# Interface edits in a minibinder against LolB

The target was the outer-membrane lipoprotein LolB from *Halorhodospira halophila*. Its binding site consisted largely of β-strands, bordered by loops and a helix.

Target sequence: CALLVPEDEREAQYEAFLEERAELRDWSVAGRAALRAEGEAVSLSLRWEQRGEVYTINLSGPFGAGAVRIEGQPGRVTLRDGAGQSATAQSPEELLAAQTGHQLPVTALRDWIVGRPADGLEVDELSLDRVGRPDRLEQAGWRVDFQGWTDVDGVDLPSRVDLTRGSTQMRVALSGWSRSDD

Starting binder, 72 residues: SPLLFKYGLDPSKMDFLEFFIKAIKRAFLFRERKRRESGGGEEDRKRAAAEASRLTFEMLRGYLEYAERRSQ

This is the structural model for those sequences.
Amino acid sequence: CALLVPEDEREAQYEAFLEERAELRDWSVAGRAALRAEGEAVSLSLRWEQRGEVYTINLSGPFGAGAVRIEGQPGRVTLRDGAGQSATAQSPEELLAAQTGHQLPVTALRDWIVGRPADGLEVDELSLDRVGRPDRLEQAGWRVDFQGWTDVDGVDLPSRVDLTRGSTQMRVALSGWSRSDD
Amino acid sequence: SPLLFKYGLDPSKMDFLEFFIKAIKRAFLFRERKRRESGGGEEDRKRAAAEASRLTFEMLRGYLEYAERRSQ
Repeated sequence: CALLVPEDEREAQYEAFLEERAELRDWSVAGRAALRAEGEAVSLSLRWEQRGEVYTINLSGPFGAGAVRIEGQPGRVTLRDGAGQSATAQSPEELLAAQTGHQLPVTALRDWIVGRPADGLEVDELSLDRVGRPDRLEQAGWRVDFQGWTDVDGVDLPSRVDLTRGSTQMRVALSGWSRSDD
Repeated sequence: SPLLFKYGLDPSKMDFLEFFIKAIKRAFLFRERKRRESGGGEEDRKRAAAEASRLTFEMLRGYLEYAERRSQ
């Protein structure tokens, strides 16, 4: 059967799901992303560490090719290459997204990657799976499909997320989640 | 930007994510060309990887500079 629970029970499960991850502020994850735009495609390895509003994302290609490190905090983003060169912009991703209107804010991706709708953006579509977790989410012209989940110390976190907007696609496979605090 | 033009990247015609994907692709192709040209030693592979990382960094910095000018 496509529906195992009544609609109101599924909504309650979803509300509990949201409450559970509302307190998830510190985490790390590793994974791979297959990125595609206008017929061009690349694969990346990634490691993402989130500590409240501070984050570090390390991206690399096969065998370390093209490694880049992105460090963010309120009001500041710093890019670093593999040799320690850096560039800092005081115009953080929020300002850039608000001014251009064409860019995915990192805060949205931060919410989507842990399985919740992005704060501050209208939810245009949401469907739930059999146990009240998001199956498909649409916000800001993006379609976010949650293709798999893994249990991390009692909290379900995504293991596969597909993001699509127009001809742009990101297919992210995630592993090695850690919710370790301290 | 002369670097972005050299690699066929026009930030006025694409959003950041599309730019990012294309920039990364160009850095990977650059790294593979350098690797093939250098004979494949471990030191040569490290150098090619570092140069690709620097290229990625410079392309992304170019986009940020473009975005800042536009926001002013």

Binder helix 2 lay across target Leu35, Val42 and Leu44, while helix 3 ran from the target's Gly66 loop over Val68 and Leu79. All structures and outcomes were computed from models of the interface rather than measured. Each candidate was built on the current lead, initially the starting binder, and its edits were kept only if it ranked higher.

## A52N/L64M

Predicted binding of A52N/L64M showed a loss relative to the starting binder. Binder Ala52 had only grazed target Gly66, whereas Asn52 hydrogen-bonded to its backbone. Met64 kept the leucine's partners and added target Ala87, Thr88 and Pro92. These local gains did not explain the decline, although binder Phe28 lost contacts elsewhere.

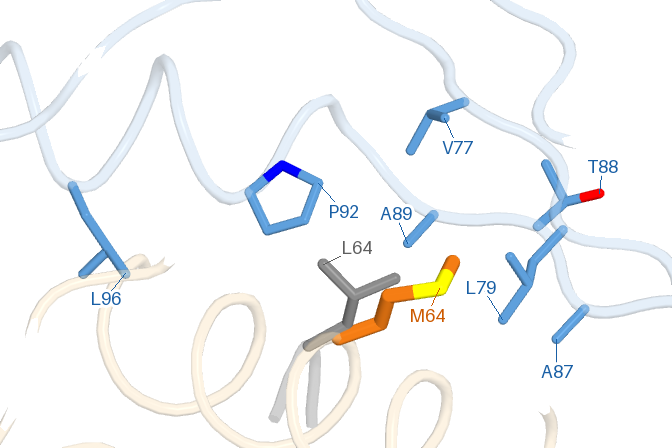
L64M near target Leu79, Ala89 and Pro92, with the old side chain gray, the new one orange and target residues blue. Throughout, dashed lines are the polar contacts of just the one model drawn; a bond that most other predictions lack is treated as absent in the text.

## E68Q/S71A

On this prediction, E68Q/S71A made binding no different. Both original residues had made only marginal contact. Gln68 settled against target Ala89 and Ala71 against target Leu95, small additions at the edge of the interface.

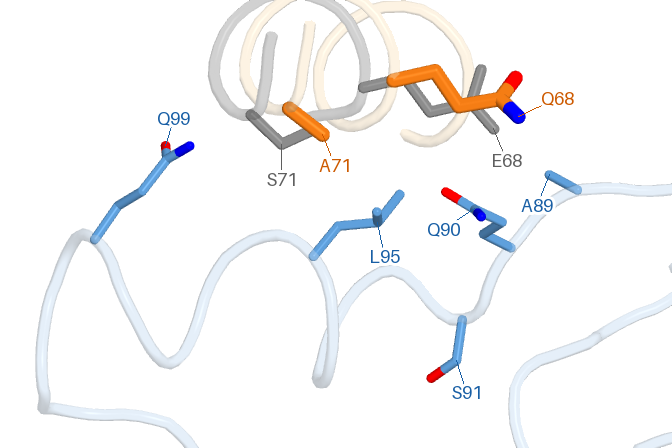
E68Q/S71A beside target Ala89, Gln90, Leu95 and Gln99.

## K22Y/L60Y

The binder was changed by K22Y/L60Y, and modelled binding declined. Tyr22 touched target Ala37 but gave up the lysine's salt bridge to Glu38. Tyr60 pressed on target Leu79, which the leucine had only brushed, and the binder shifted. Either the lost charge pair or the added bulk may have been responsible.

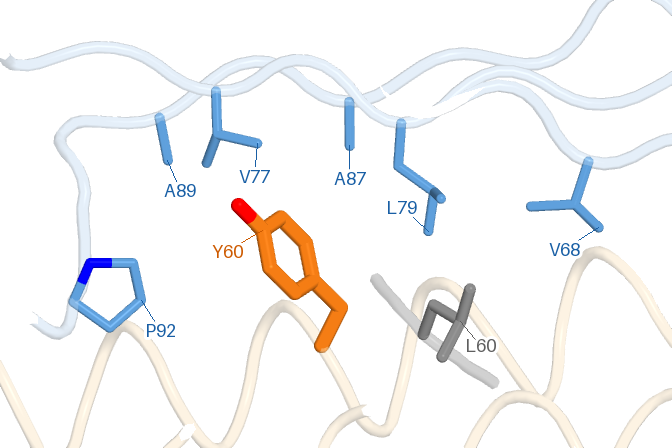
L60Y among target Val68, Val77 and Leu79.

## E18R/S71Q

Edited by E18R/S71Q, the binder was expected to bind about as strongly. Arg18 replaced a like-charge pairing with a salt bridge to target Glu38, and Gln71 hydrogen-bonded to the target's Glu94 backbone. Packing lost by binder Leu17 and Ile21 may have offset these gains.

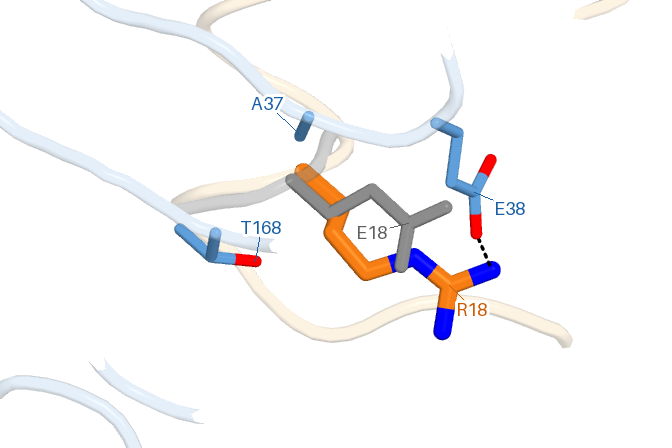
E18R with target Ala37, Glu38 and Thr168.

## T56L/S71A

For T56L/S71A, computed binding fell below that of the current lead. Leu56 rested on target Val68 as threonine had, and Ala71 reached target Leu95 and Gln99. Neither contact explained the loss, but binder Leu17 separated from target Thr168 and Met170.

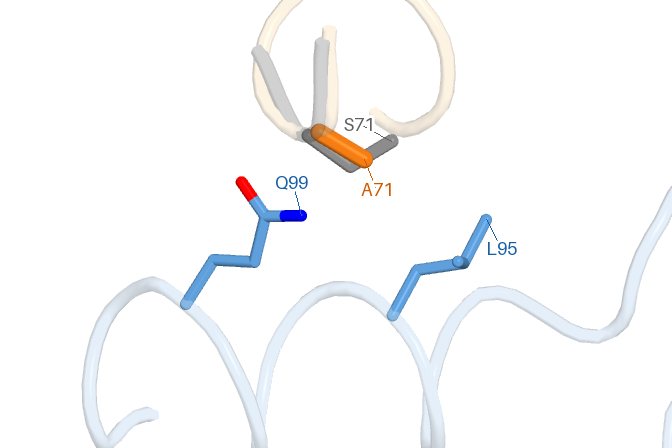
S71A near target Leu95 and Gln99, with the old binder superposed on the new pose.

## E18Y/F20L

E18Y/F20L was predicted to weaken binding. Tyr18 stayed against target Ala37 and Glu38, without the glutamate's like charge. Binder Phe20 had covered target Leu35, Leu44 and Leu59, whereas Leu20 scarcely reached Leu35. Thinner hydrophobic packing may have contributed, though the two edits were not separated.

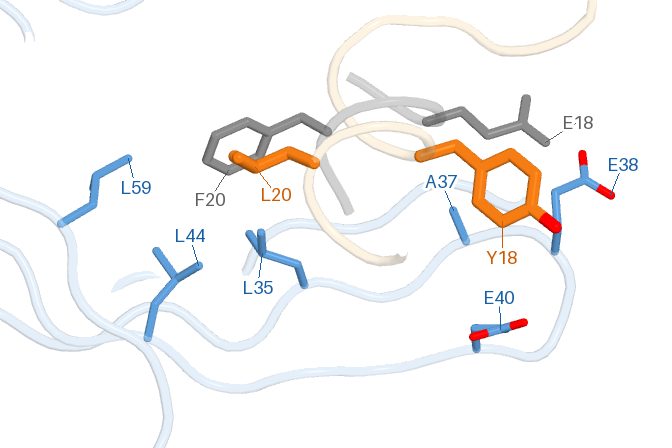
E18Y/F20L facing target Leu35, Glu38, Leu44 and Leu59.

## F20I/L55I

The edits F20I/L55I left modelled binding essentially unchanged. Ile20 lost the ring's packing and only skimmed target Ile70 and Val106, while binder position 55 had no lasting contact before or after. The binder moved, and new contacts from its Asp15 may have compensated.

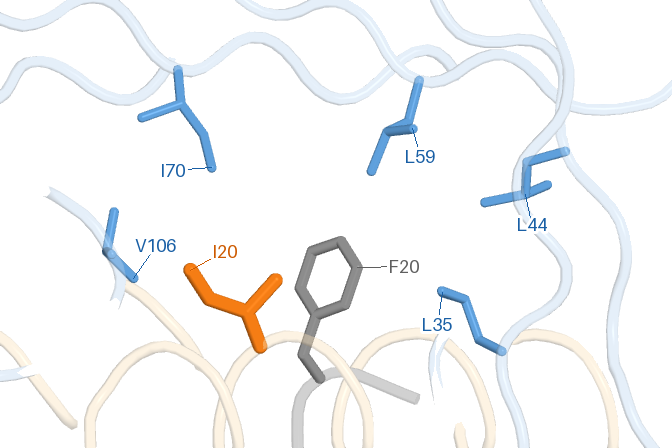
F20I amid target Leu35, Leu44, Leu59, Ile70 and Val106.

## I21V/T56Y

With I21V/T56Y, the binder was expected to bind less strongly. Val21 kept target Leu35 but exchanged Arg36 and Ala37 for Thr168 and Met170, which binder Leu17 lost as the pose changed. Tyr56, despite its size, found no partner beyond the threonine's, target Val68.

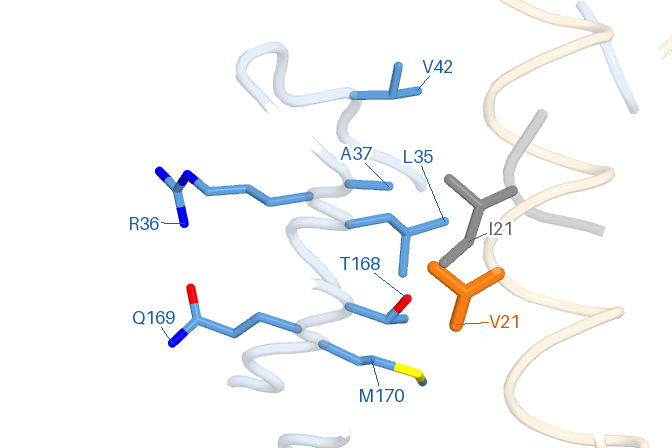
I21V near target Leu35, Ala37, Thr168 and Met170.

## L17F/S71V

Predicted binding of L17F/S71V was on a par with the current lead. Phe17 retained target Trp142 and Met170 and traded Thr168 for Pro105 and Leu109. Val71 engaged target Leu95, Leu96 and Gln99 more fully than serine had. Both sites appeared to accept larger hydrophobic groups without net benefit.

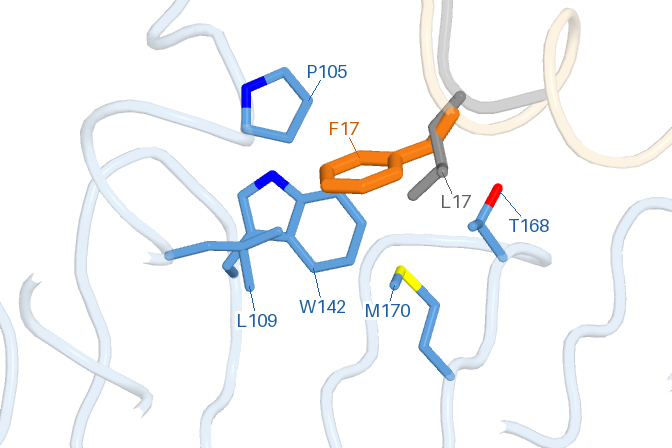
L17F beside target Pro105, Leu109, Trp142 and Met170.

## S53W/F57M

According to the prediction, S53W/F57M made binding weaker. Binder Ser53 had hydrogen-bonded to the backbone of target Ala67 and Gly82. Tryptophan lost both bonds and spread toward target Leu44 and Leu59 in an altered pose. Met57 lacked the phenylalanine's contacts with target Gln85 and Ala87. Broader packing apparently could not repay these losses.

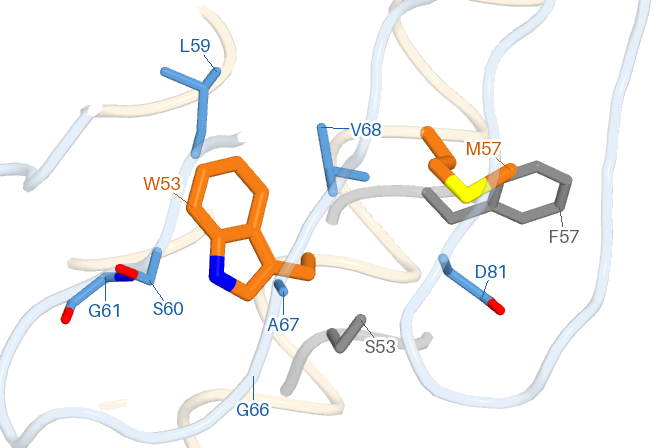
S53W/F57M with target Leu59, Ala67, Val68 and Asp81.

## A52S/S71A

The binder received A52S/S71A, and computed binding improved. Ser52 turned a glancing contact with target Gly66 into a hydrogen bond to its backbone, and binder Thr56 gained one too. Ala71 again met target Leu95. Because S71A had brought no gain in earlier pairings, the loop bonds were a plausible but unproven explanation. This candidate became the current lead.

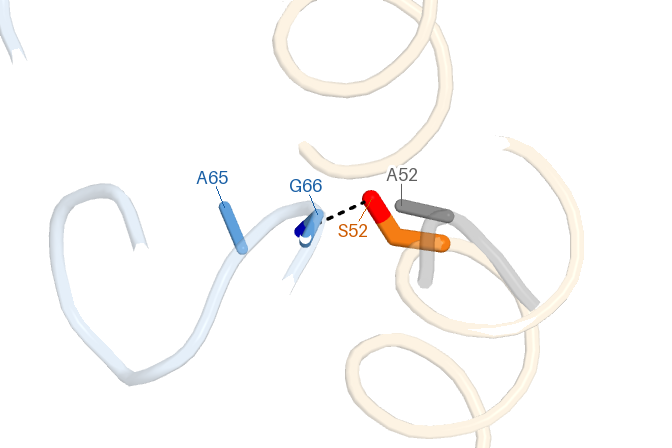
A52S next to target Ala65 and Gly66.

## K25L/A67L

Carrying K25L/A67L, the binder was predicted to bind about as strongly as the new lead. Leu25 extended the lysine's contacts along the target's Leu35 strand, and Leu67 reached beyond target Leu95 to Leu96 and Gln99. The binder also repositioned, so the added packing may have come at a cost elsewhere.

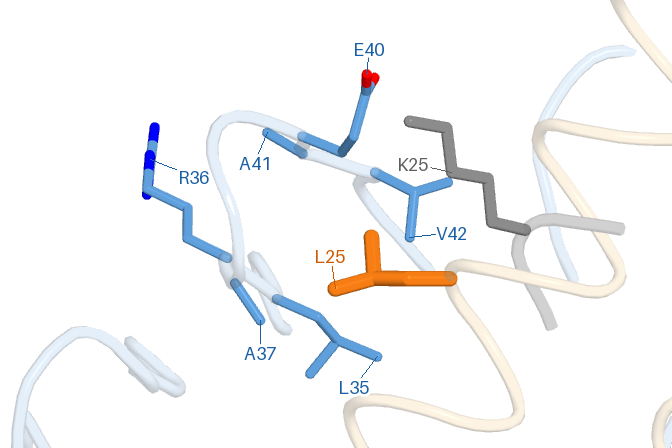
K25L among target Leu35, Ala37, Glu40 and Val42.

## F28E/R31F

Modelled binding of F28E/R31F showed a slight gain over the current lead. Glu28 surrendered the phenylalanine's broad packing and hardly met target Val42. Phe31 kept the arginine's contact with target Ala65 and added Phe63, an aromatic pairing that may have outweighed that loss. Both edits were carried forward.

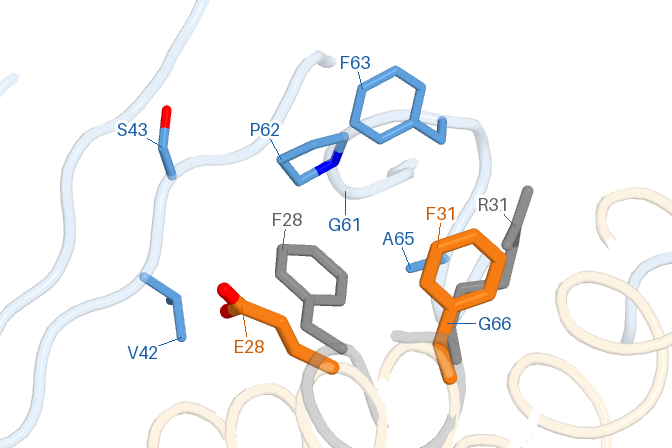
F28E/R31F near target Val42, Phe63 and Ala65.

## F16S/S52A

F16S/S52A made no appreciable difference to predicted binding. Ser16 formed a backbone hydrogen bond with target Gln103, which phenylalanine had only grazed. With Ala52 restored, binder positions 52 and 56 lost their bonds to target Gly66. Either the edits offset each other, or those bonds mattered less than they had seemed to.

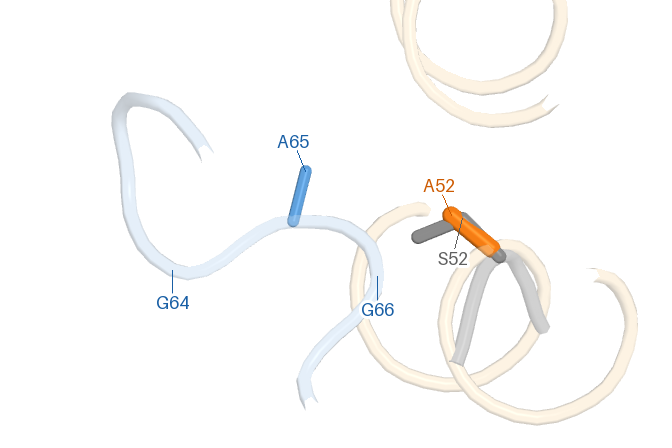
S52A alongside target Gly64, Ala65 and Gly66.

## S52N/S53L

The change S52N/S53L brought a steep decline in modelled binding. The two binder serines had hydrogen-bonded to the backbone of target Gly66, Ala67 and Gly82. Their replacements still touched this region but made none of those bonds, and binder Arg54 lost its salt bridge to target Asp81. The close approach to the loop probably suited small side chains.

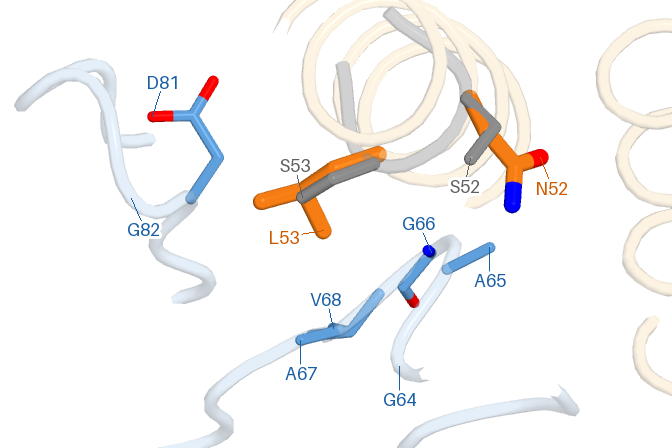
S52N/S53L beside target Gly66, Ala67, Asp81 and Gly82.

## I24Q/R45I

Edited by I24Q/R45I, the binder was expected to bind more strongly. Gln24 preserved the isoleucine's packing against target Val42 and Leu44 and added a hydrogen bond to the Gly66 backbone. Ile45 stayed on target Phe63 without the arginine's hydrogen bond. Glutamine's polar tip and a nonpolar partner for the ring may both have helped. This candidate became the current lead.

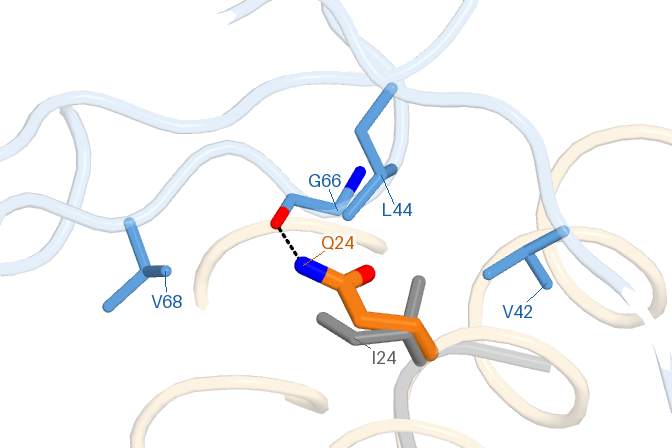
I24Q with target Val42, Leu44, Gly66 and Val68.

## F20L/E68D

For F20L/E68D, computed binding roughly matched the current lead. Leu20 again lost the ring's hydrophobic contacts. Asp68 kept the glutamate's bond to the target's Gln90 backbone and added one to Ser91, possibly compensating.

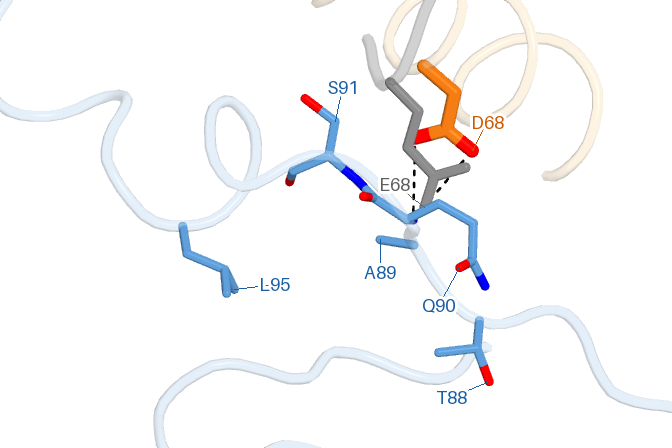
E68D near target Ala89, Gln90 and Ser91.

## S1H/T56L

On this prediction, S1H/T56L made binding slightly weaker. Binder position 1 made no stable contact with either residue. Leu56 remained against target Gly66 and Val68 but lacked the threonine's hydrogen bond, and binder Ser53 exchanged its bond to target Gly82 for one to Gly64. Disturbing this network was a plausible cost.

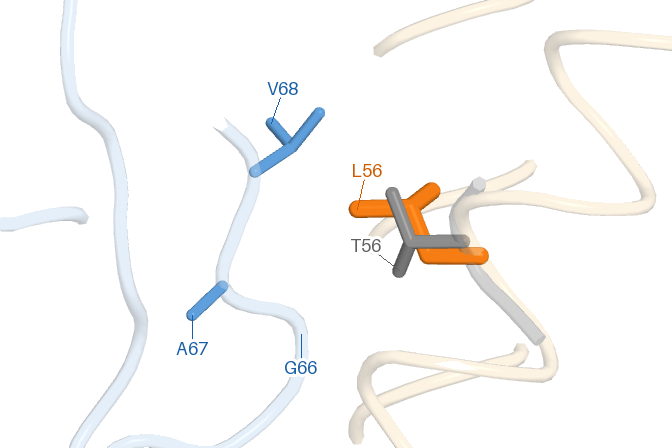
T56L facing target Gly66, Ala67 and Val68.

## F31Y/R54S

The binder was changed by F31Y/R54S, with no clear effect on predicted binding. Tyr31 lay against target Phe63 and Ala65 as phenylalanine had. Ser54 replaced the salt bridge to target Asp81 with a hydrogen bond to Gln85, an exchange that appeared tolerable.

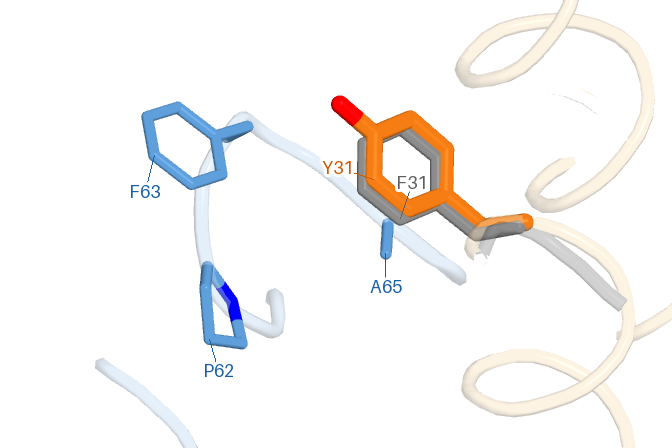
F31Y beside target Pro62, Phe63 and Ala65.

## I24Q/F28E/R31F/R45I/A52S/S71A

The best design combined the three retained pairs of edits. Its predicted binding ranked far above that of the starting binder, and its interface was modelled with confidence.

Final sequence: SPLLFKYGLDPSKMDFLEFFIKAQKRAELFFERKRRESGGGEEDIKRAAAESSRLTFEMLRGYLEYAERRAQ

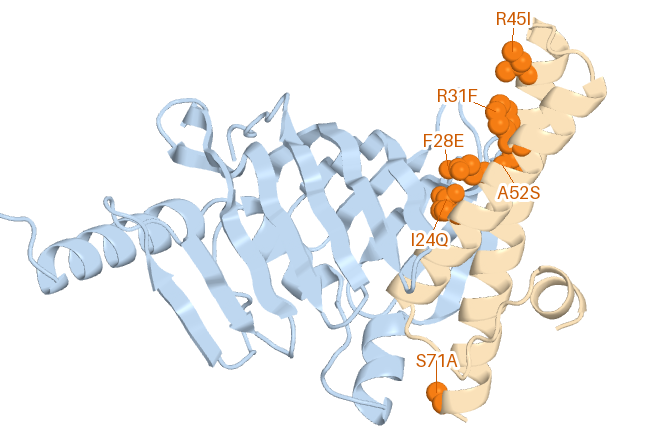
The final complex, with the target pale blue, the binder pale orange and side chains that differ from the start as orange spheres.

## What the predictions favored

The predictions favored hydrogen bonds to the target backbone around Gly66, Ala67 and Gly82, supplied by the binder's small Ser52, Ser53 and Thr56 and its longer Gln24. Every candidate that placed a bulkier residue than these at binder position 52, 53 or 56 ranked lower, although edits always came in pairs.

Hydrophobic contacts surrounded this network. Binder Leu17, Phe20 and Ile21 covered the target patch around Leu35 and Met170, while binder Phe57, Leu60 and Leu64 gathered around target Leu79. An aromatic residue at binder position 31 and isoleucine at 45 suited target Phe63. At the margins, binder Lys22 and Arg26 complemented target Glu38 and Glu40.

Binder positions 17, 25, 54, 68 and 71 tolerated alternatives, as did position 20 in some pairings. Overall, the predictions favored preserving the hydrophobic patches and the basic edge, and avoiding added bulk that sacrificed hydrogen bonds to the target's glycine-rich loop.